# Fitting a Nanobody Around a Lysine on a PIN Domain

Let us begin with a lysine. It stood out as a long, positively charged side chain on a largely helical patch rich in small and nonpolar residues. That patch belonged to our target, a PIN domain-containing protein from Betaproteobacteria, and the binder facing it was a nanobody.

The target sequence: MRIFLDANVLFSAAKSDGAVRQLLGLLAQSGCASCVDAYVVEEARRNLAAKFPASIPYLNELLTTVEVIPTRAQPAGQATYGLPEKDRPVMAAAIAGHCDILVTGDKAHFAPLYGKRIEGVEILSPAMLGLKVLTRRS

The starting nanobody: EVQLVESGGGLVQAGGSLRLSCAASGSIVSINDMGWYRQAPGKQRVVVASIYSNGLINYSNSVKGRFTISRDNAKNTVYLQMNSLKPEDTAVYYCWLETKNLDFYWGQGTQVTVSS

Every structure and every change in binding here came from computational prediction, and none was measured in the lab. Residues are numbered sequentially along each chain, without an antibody numbering scheme. A script made each candidate by placing replacements in the best design so far, which I will call the parent.

In the starting model, our lysine, target Lys107, formed salt bridges with the binder's Asp33 in CDR1 and Glu98 in CDR3. The CDR2 loop lay against target Ala111, Pro112 and Tyr114. CDR3 spread across the surface around target Ala19 and Pro126, while framework aromatics covered target Leu131.

## The lysine and the neighboring CDR2 patch

When the replacement of glutamate 98 to isoleucine was applied to the binder, predicted binding went down sharply. The glutamate had paired with target Lys107 while resting on Pro126 and Ala127, and with isoleucine no reliable pose emerged. A branched hydrocarbon cannot answer a positive charge, which probably mattered here.

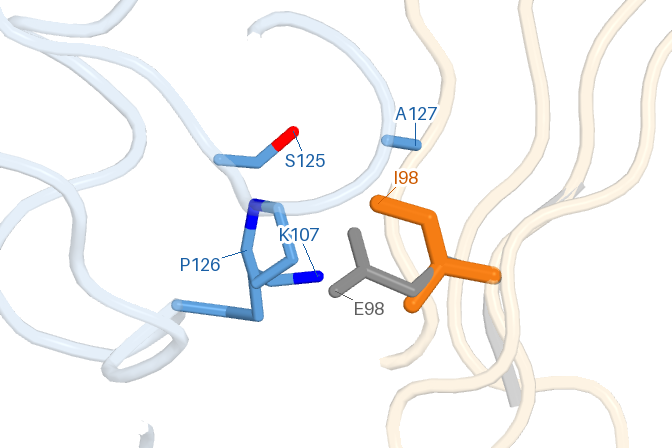
Glutamate 98 to isoleucine, overlaid on the parent's pose, with the old side chain in gray, the new one in orange, and target Lys107, Pro126 and Ala127 in blue. Dashes in these pictures mark polar contacts in a single prediction; the text goes by what most predictions agree on, which may be fewer bonds.

Given leucine 56 to tyrosine in CDR2, the binder was predicted to bind the target better. Both side chains lay against target Ala111 and Pro112, so the partners had not changed. Aromatic rings often stack well on proline, and the flat face may have covered this spot more fully. This candidate became the parent.

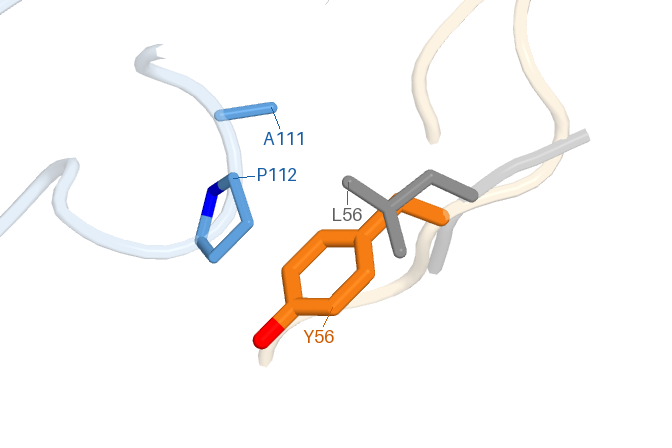
Leucine 56 to tyrosine, beside target Ala111 and Pro112.

All told, the candidate combining aspartate 33 to asparagine with tyrosine 52 to histidine bound far more weakly in the prediction. The aspartate had made a salt bridge to target Lys107, and the tyrosine had covered target Ala111 and Tyr114. With the charge neutralized and the ring smaller and more polar, the binder could not be placed with confidence. Either replacement, or both, could have been responsible.

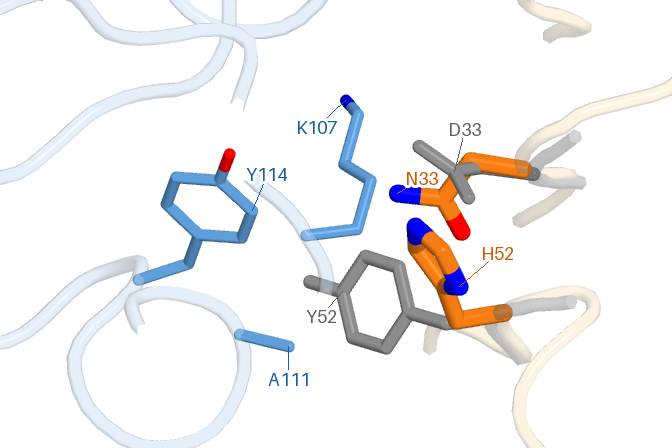
Aspartate 33 to asparagine and tyrosine 52 to histidine, overlaid on the parent's pose near target Lys107, Ala111 and Tyr114.

## The nonpolar surface under CDR3 and its charged edge

Changing phenylalanine 104 to threonine left the binder's modelled hold much looser than the parent's. This CDR3 ring had nestled among target Ala19, Leu23, Pro126, Ala127 and Gly130. Threonine gave no dependable pose, plausibly because it was too short and too polar to fill that nonpolar space.

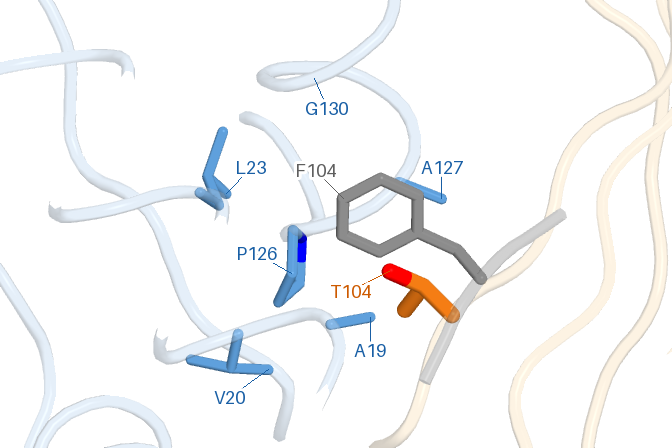
Phenylalanine 104 to threonine, among target Ala19, Leu23, Pro126, Ala127 and Gly130.

When asparagine 32 to aspartate was applied in CDR1, computed binding stayed about flat. The asparagine had only grazed target Lys107, whereas the aspartate formed a salt bridge with it, and binder Leu102 picked up contacts with target Asn8 and Val9. Perhaps the lysine, already served by binder Asp33 and Glu98, had little use for more negative charge. The replacement was not kept.

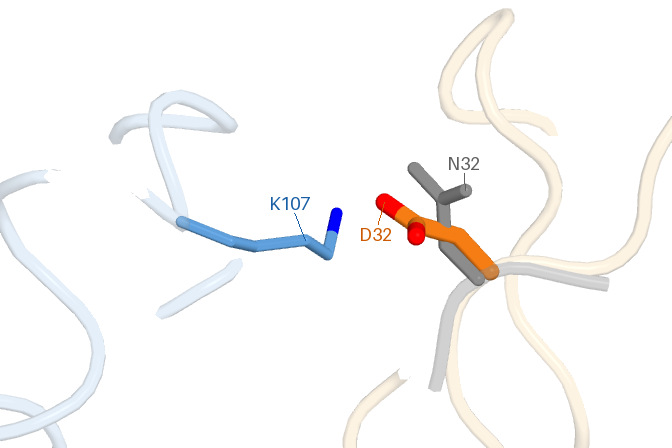
Asparagine 32 to aspartate, next to target Lys107.

Given phenylalanine 104 to tyrosine, the binder was expected to bind far worse. The only addition was a hydroxyl, yet the ring's seat between target Ala19, Leu23 and Pro126 gave way to an uncertain pose. I would infer that the site had no room for that group, or no hydrogen-bond partner to offer it.

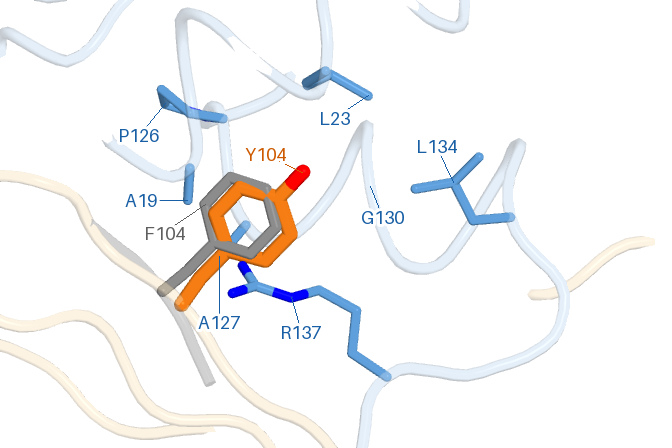
Phenylalanine 104 to tyrosine, with target Ala19, Leu23, Pro126, Gly130 and Leu134.

Taken together, glutamate 98 to phenylalanine and leucine 102 to histidine made a much weaker predicted binder. In the parent, the glutamate had paired with target Lys107 and hydrogen-bonded to the backbone of Ala127, while the leucine touched target Ser12, Gly105 and Pro126. The candidate found no convincing pose. It had both lost an acid and put a polar ring at a packing position, so the blame could not be divided.

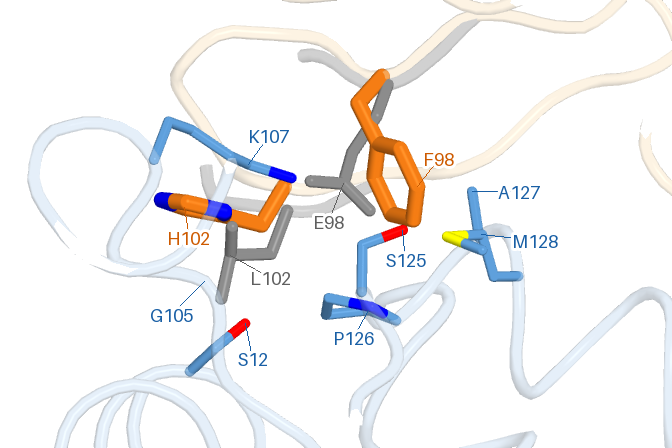
Glutamate 98 to phenylalanine and leucine 102 to histidine, overlaid on the parent's pose with target Ser12, Gly105, Lys107, Pro126 and Ala127.

## The flanks of CDR2

Changing asparagine 58 to glutamine left the predicted hold tighter than the parent's. The parent's asparagine hydrogen-bonded to the backbone of target Tyr114, and so did the glutamine. Elsewhere, binder Arg45 gained a hydrogen bond to the backbone of target Leu134, binder Tyr94 met target Arg136, and binder Leu102 met target Val9. The extra methylene may have let the nanobody settle while preserving its link to Tyr114. This became the parent, carrying Tyr56 and Gln58.

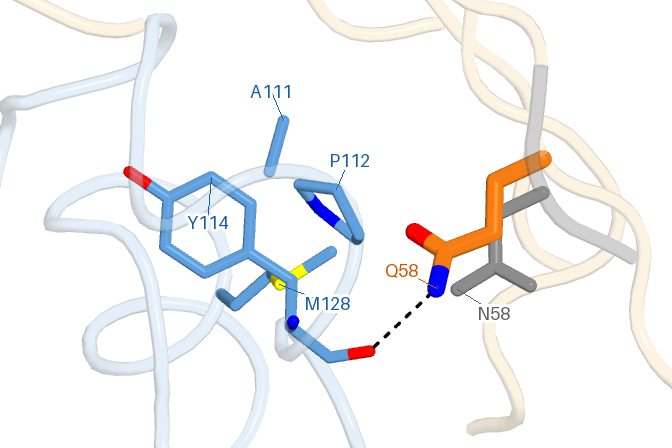
Asparagine 58 to glutamine, near target Ala111, Pro112 and Tyr114.

When serine 50 to arginine was applied in CDR2, modelled binding fell steeply. The serine had made no consistent contact, and the arginine reached target Met128. However, binder Arg45 lost its hydrogen bonds to the backbone of target Leu131 and Leu134, and binder Tyr94 left target Arg136. The long side chain may have acted as a wedge, gaining a local contact at the framework's expense.

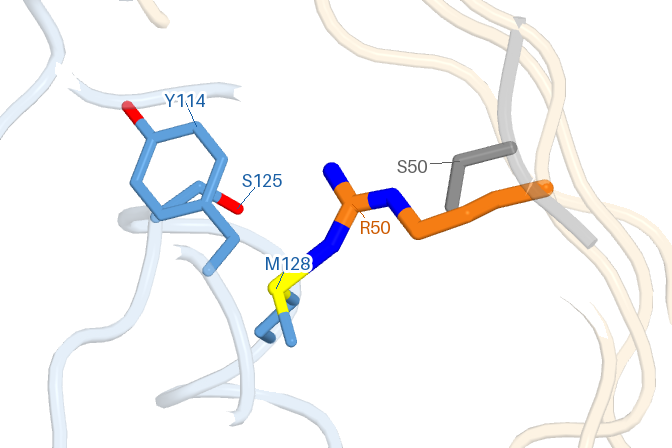
Serine 50 to arginine, with target Tyr114, Ser125 and Met128.

## CDR3 around the target's Pro126

Given leucine 102 to tryptophan, the binder was computed to bind much worse. The leucine had fitted among target Val9, Ser12, Gly105 and Pro126, and with tryptophan the placement became unreliable. Both residues are hydrophobic, so size and shape were the likely difficulty.

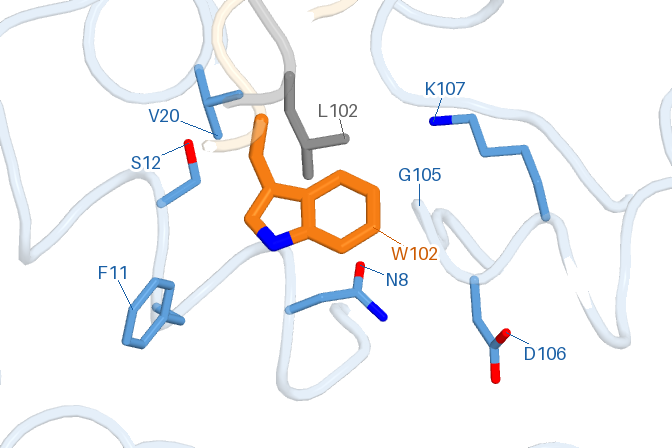
Leucine 102 to tryptophan, near target Asn8, Ser12, Gly105 and Lys107.

All told, the leucine 102 to lysine candidate bound far more weakly in the model. No trustworthy arrangement replaced the leucine's packing. Lysine is slender, but it would have carried a positive charge into a partly nonpolar site near the target's own Lys107. The position seemed to need both moderate size and nonpolar character.

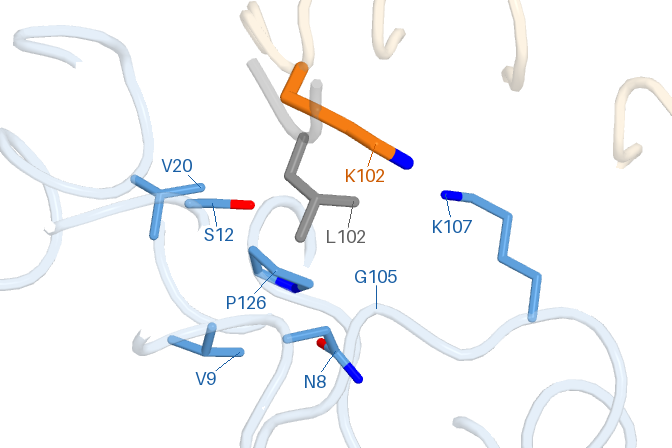
Leucine 102 to lysine, among target Val9, Ser12, Gly105, Lys107 and Pro126.

Changing phenylalanine 104 to aspartate left the expected hold far looser than the parent's. The ring that had spanned target Ala19, Leu23 and Pro126 was gone, and the complex was poorly defined. Burying a carboxylate against nonpolar residues is costly. Together with threonine and tyrosine, this suggested a site closely matched to a plain phenyl ring.

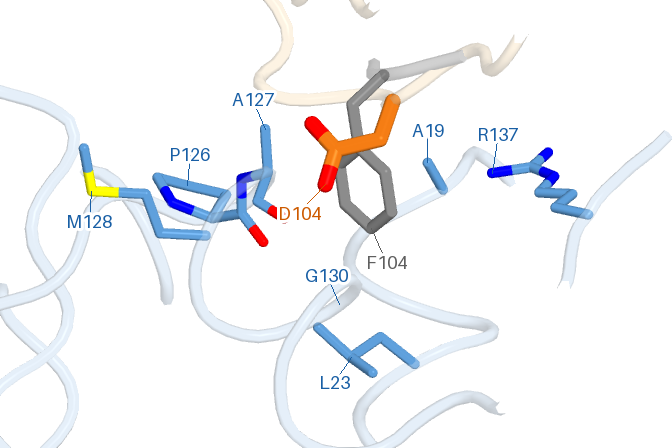
Phenylalanine 104 to aspartate, overlaid on the parent's pose with target Ala19, Leu23, Pro126, Ala127 and Gly130.

## Contacts across the three loops

When tyrosine 52 to isoleucine and tyrosine 56 to serine were applied together, predicted binding dropped a long way. The CDR2 rings had covered target Ala111, Pro112 and Tyr114. The isoleucine touched target Lys107 instead, and the serine found no lasting partner. Hydrogen bonds from binder Gln58 to target Tyr114 and from binder Asn101 to target Lys15 also disappeared. Uncovering this patch probably hurt, though neither replacement was tested alone.

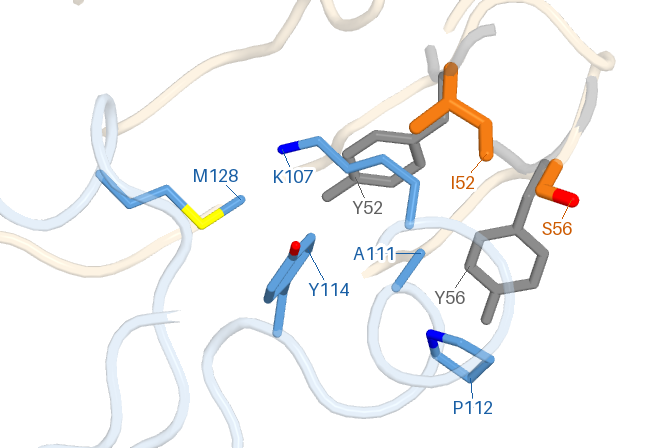
Tyrosine 52 to isoleucine and tyrosine 56 to serine, with target Lys107, Ala111, Pro112 and Tyr114.

Given aspartate 33 to tyrosine, the binder was predicted to bind far worse. The aspartate had supplied CDR1's salt bridge to target Lys107, and the tyrosine candidate had no well-supported pose. The loss of that charge, the arrival of a bulky ring, or both could explain it.

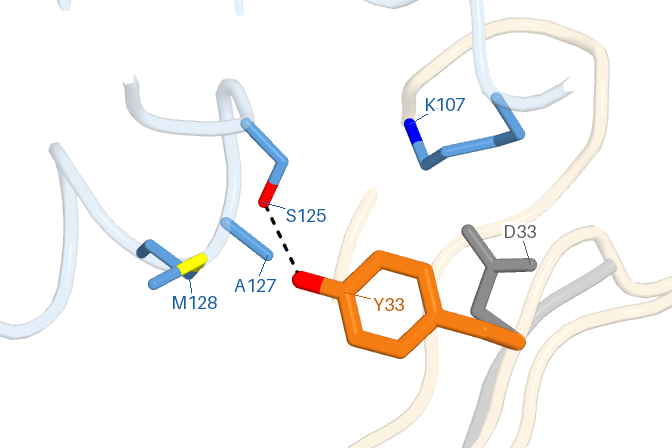
Aspartate 33 to tyrosine, near target Lys107, Ser125, Ala127 and Met128.

On balance, the aspartate 103 to asparagine candidate bound more weakly in the computation. Either residue at this CDR3 position rested on target Ala19 and hydrogen-bonded to its backbone. Farther away, binder Asn54 gained a hydrogen bond to the backbone of target Lys107, while binder Arg45 lost its bonds to the target backbone and binder Tyr94 parted from target Arg136. The local contacts did not explain the decline, and the parent stayed.

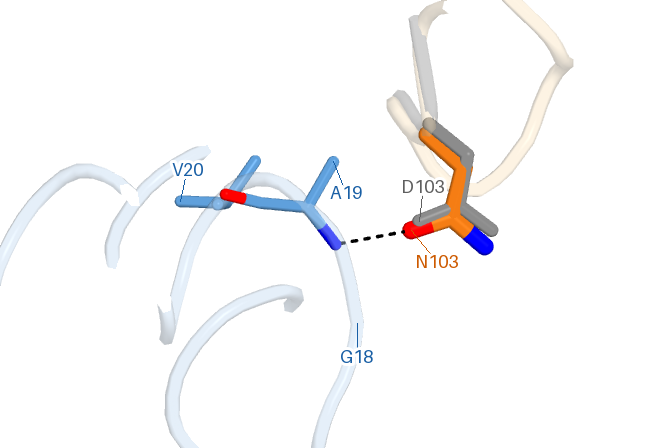
Aspartate 103 to asparagine, beside target Gly18, Ala19 and Val20.

Combining asparagine 32 to aspartate with aspartate 33 to alanine left the modelled hold tighter than the parent's. Position 32, which had lacked a stable contact, now lay along target Lys107 and took over the salt bridge. The alanine still touched that lysine, and binder Tyr52 and Glu98 closed against it too.

Recall that Asp32 alone had made little predicted difference in an earlier parent, where Asp33 remained. Moving the acid may therefore have been more useful than adding one, easing the crowding of like charges and making room around the lysine. The alanine was never tried alone, so I credit the pair. Both replacements were carried forward.

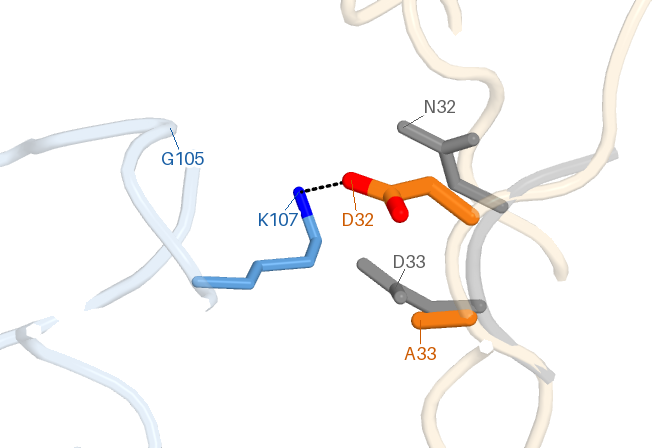
Asparagine 32 to aspartate and aspartate 33 to alanine, with target Gly105 and Lys107.

When tyrosine 52 to glutamine was applied to this parent, computed binding went down markedly. The tyrosine had stretched across target Lys107, Ala111 and Tyr114, whereas the glutamine kept only the lysine. Binder Tyr37 gained packing and a backbone hydrogen bond at target Met128, apparently too little to compensate. As with the candidate carrying isoleucine here, the broad ring seemed hard to replace.

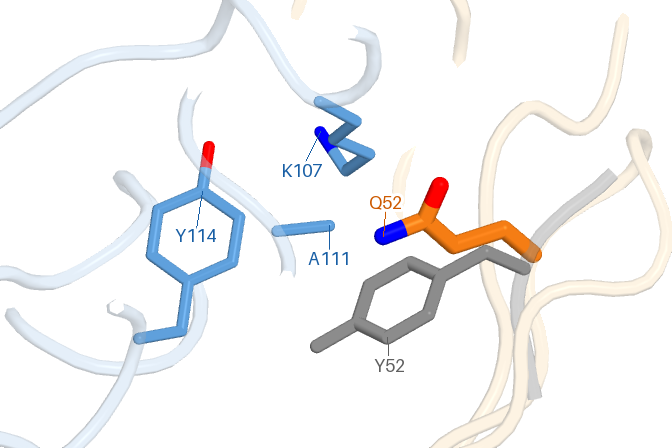
Tyrosine 52 to glutamine, beside target Lys107, Ala111 and Tyr114.

## The whole interface

The best design carried four replacements: asparagine 32 to aspartate, aspartate 33 to alanine, leucine 56 to tyrosine and asparagine 58 to glutamine. It was predicted to bind far better than the starting nanobody, and its interface was modelled with confidence.

Its sequence: EVQLVESGGGLVQAGGSLRLSCAASGSIVSIDAMGWYRQAPGKQRVVVASIYSNGYIQYSNSVKGRFTISRDNAKNTVYLQMNSLKPEDTAVYYCWLETKNLDFYWGQGTQVTVSS

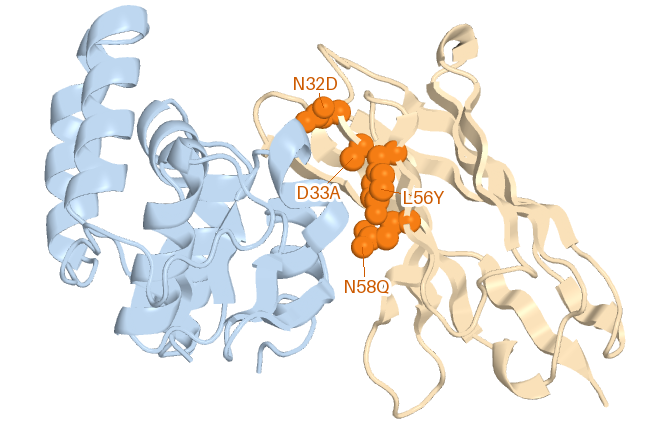
The whole final complex, with the target in pale blue, the binder in pale orange, and the side chains that differ from the start as orange spheres.

So what did this target want from a binder? Around target Lys107, the predictions favored glutamate at binder position 98 and an acid in CDR1, best placed at 32 with a small alanine at 33. Over target Ala111, Pro112 and Tyr114, they favored tyrosines at binder positions 52 and 56, with glutamine at 58 reaching the backbone. Around target Ala19 and Pro126, they favored the binder's Leu102, Asp103 and Phe104. Binder Tyr37, Trp96 and Trp106 covered target Leu131, and binder Asn101 bonded to target Ser12 and Lys15, but these positions were never varied.

The predictions argued against removing an acid from beside the lysine without supplying another, shrinking the CDR2 rings, neutralizing Asp103, or putting a long arginine at position 50. At binder positions 102 and 104, they disfavored added bulk, charge or polarity, even as little as a hydroxyl on the phenyl ring.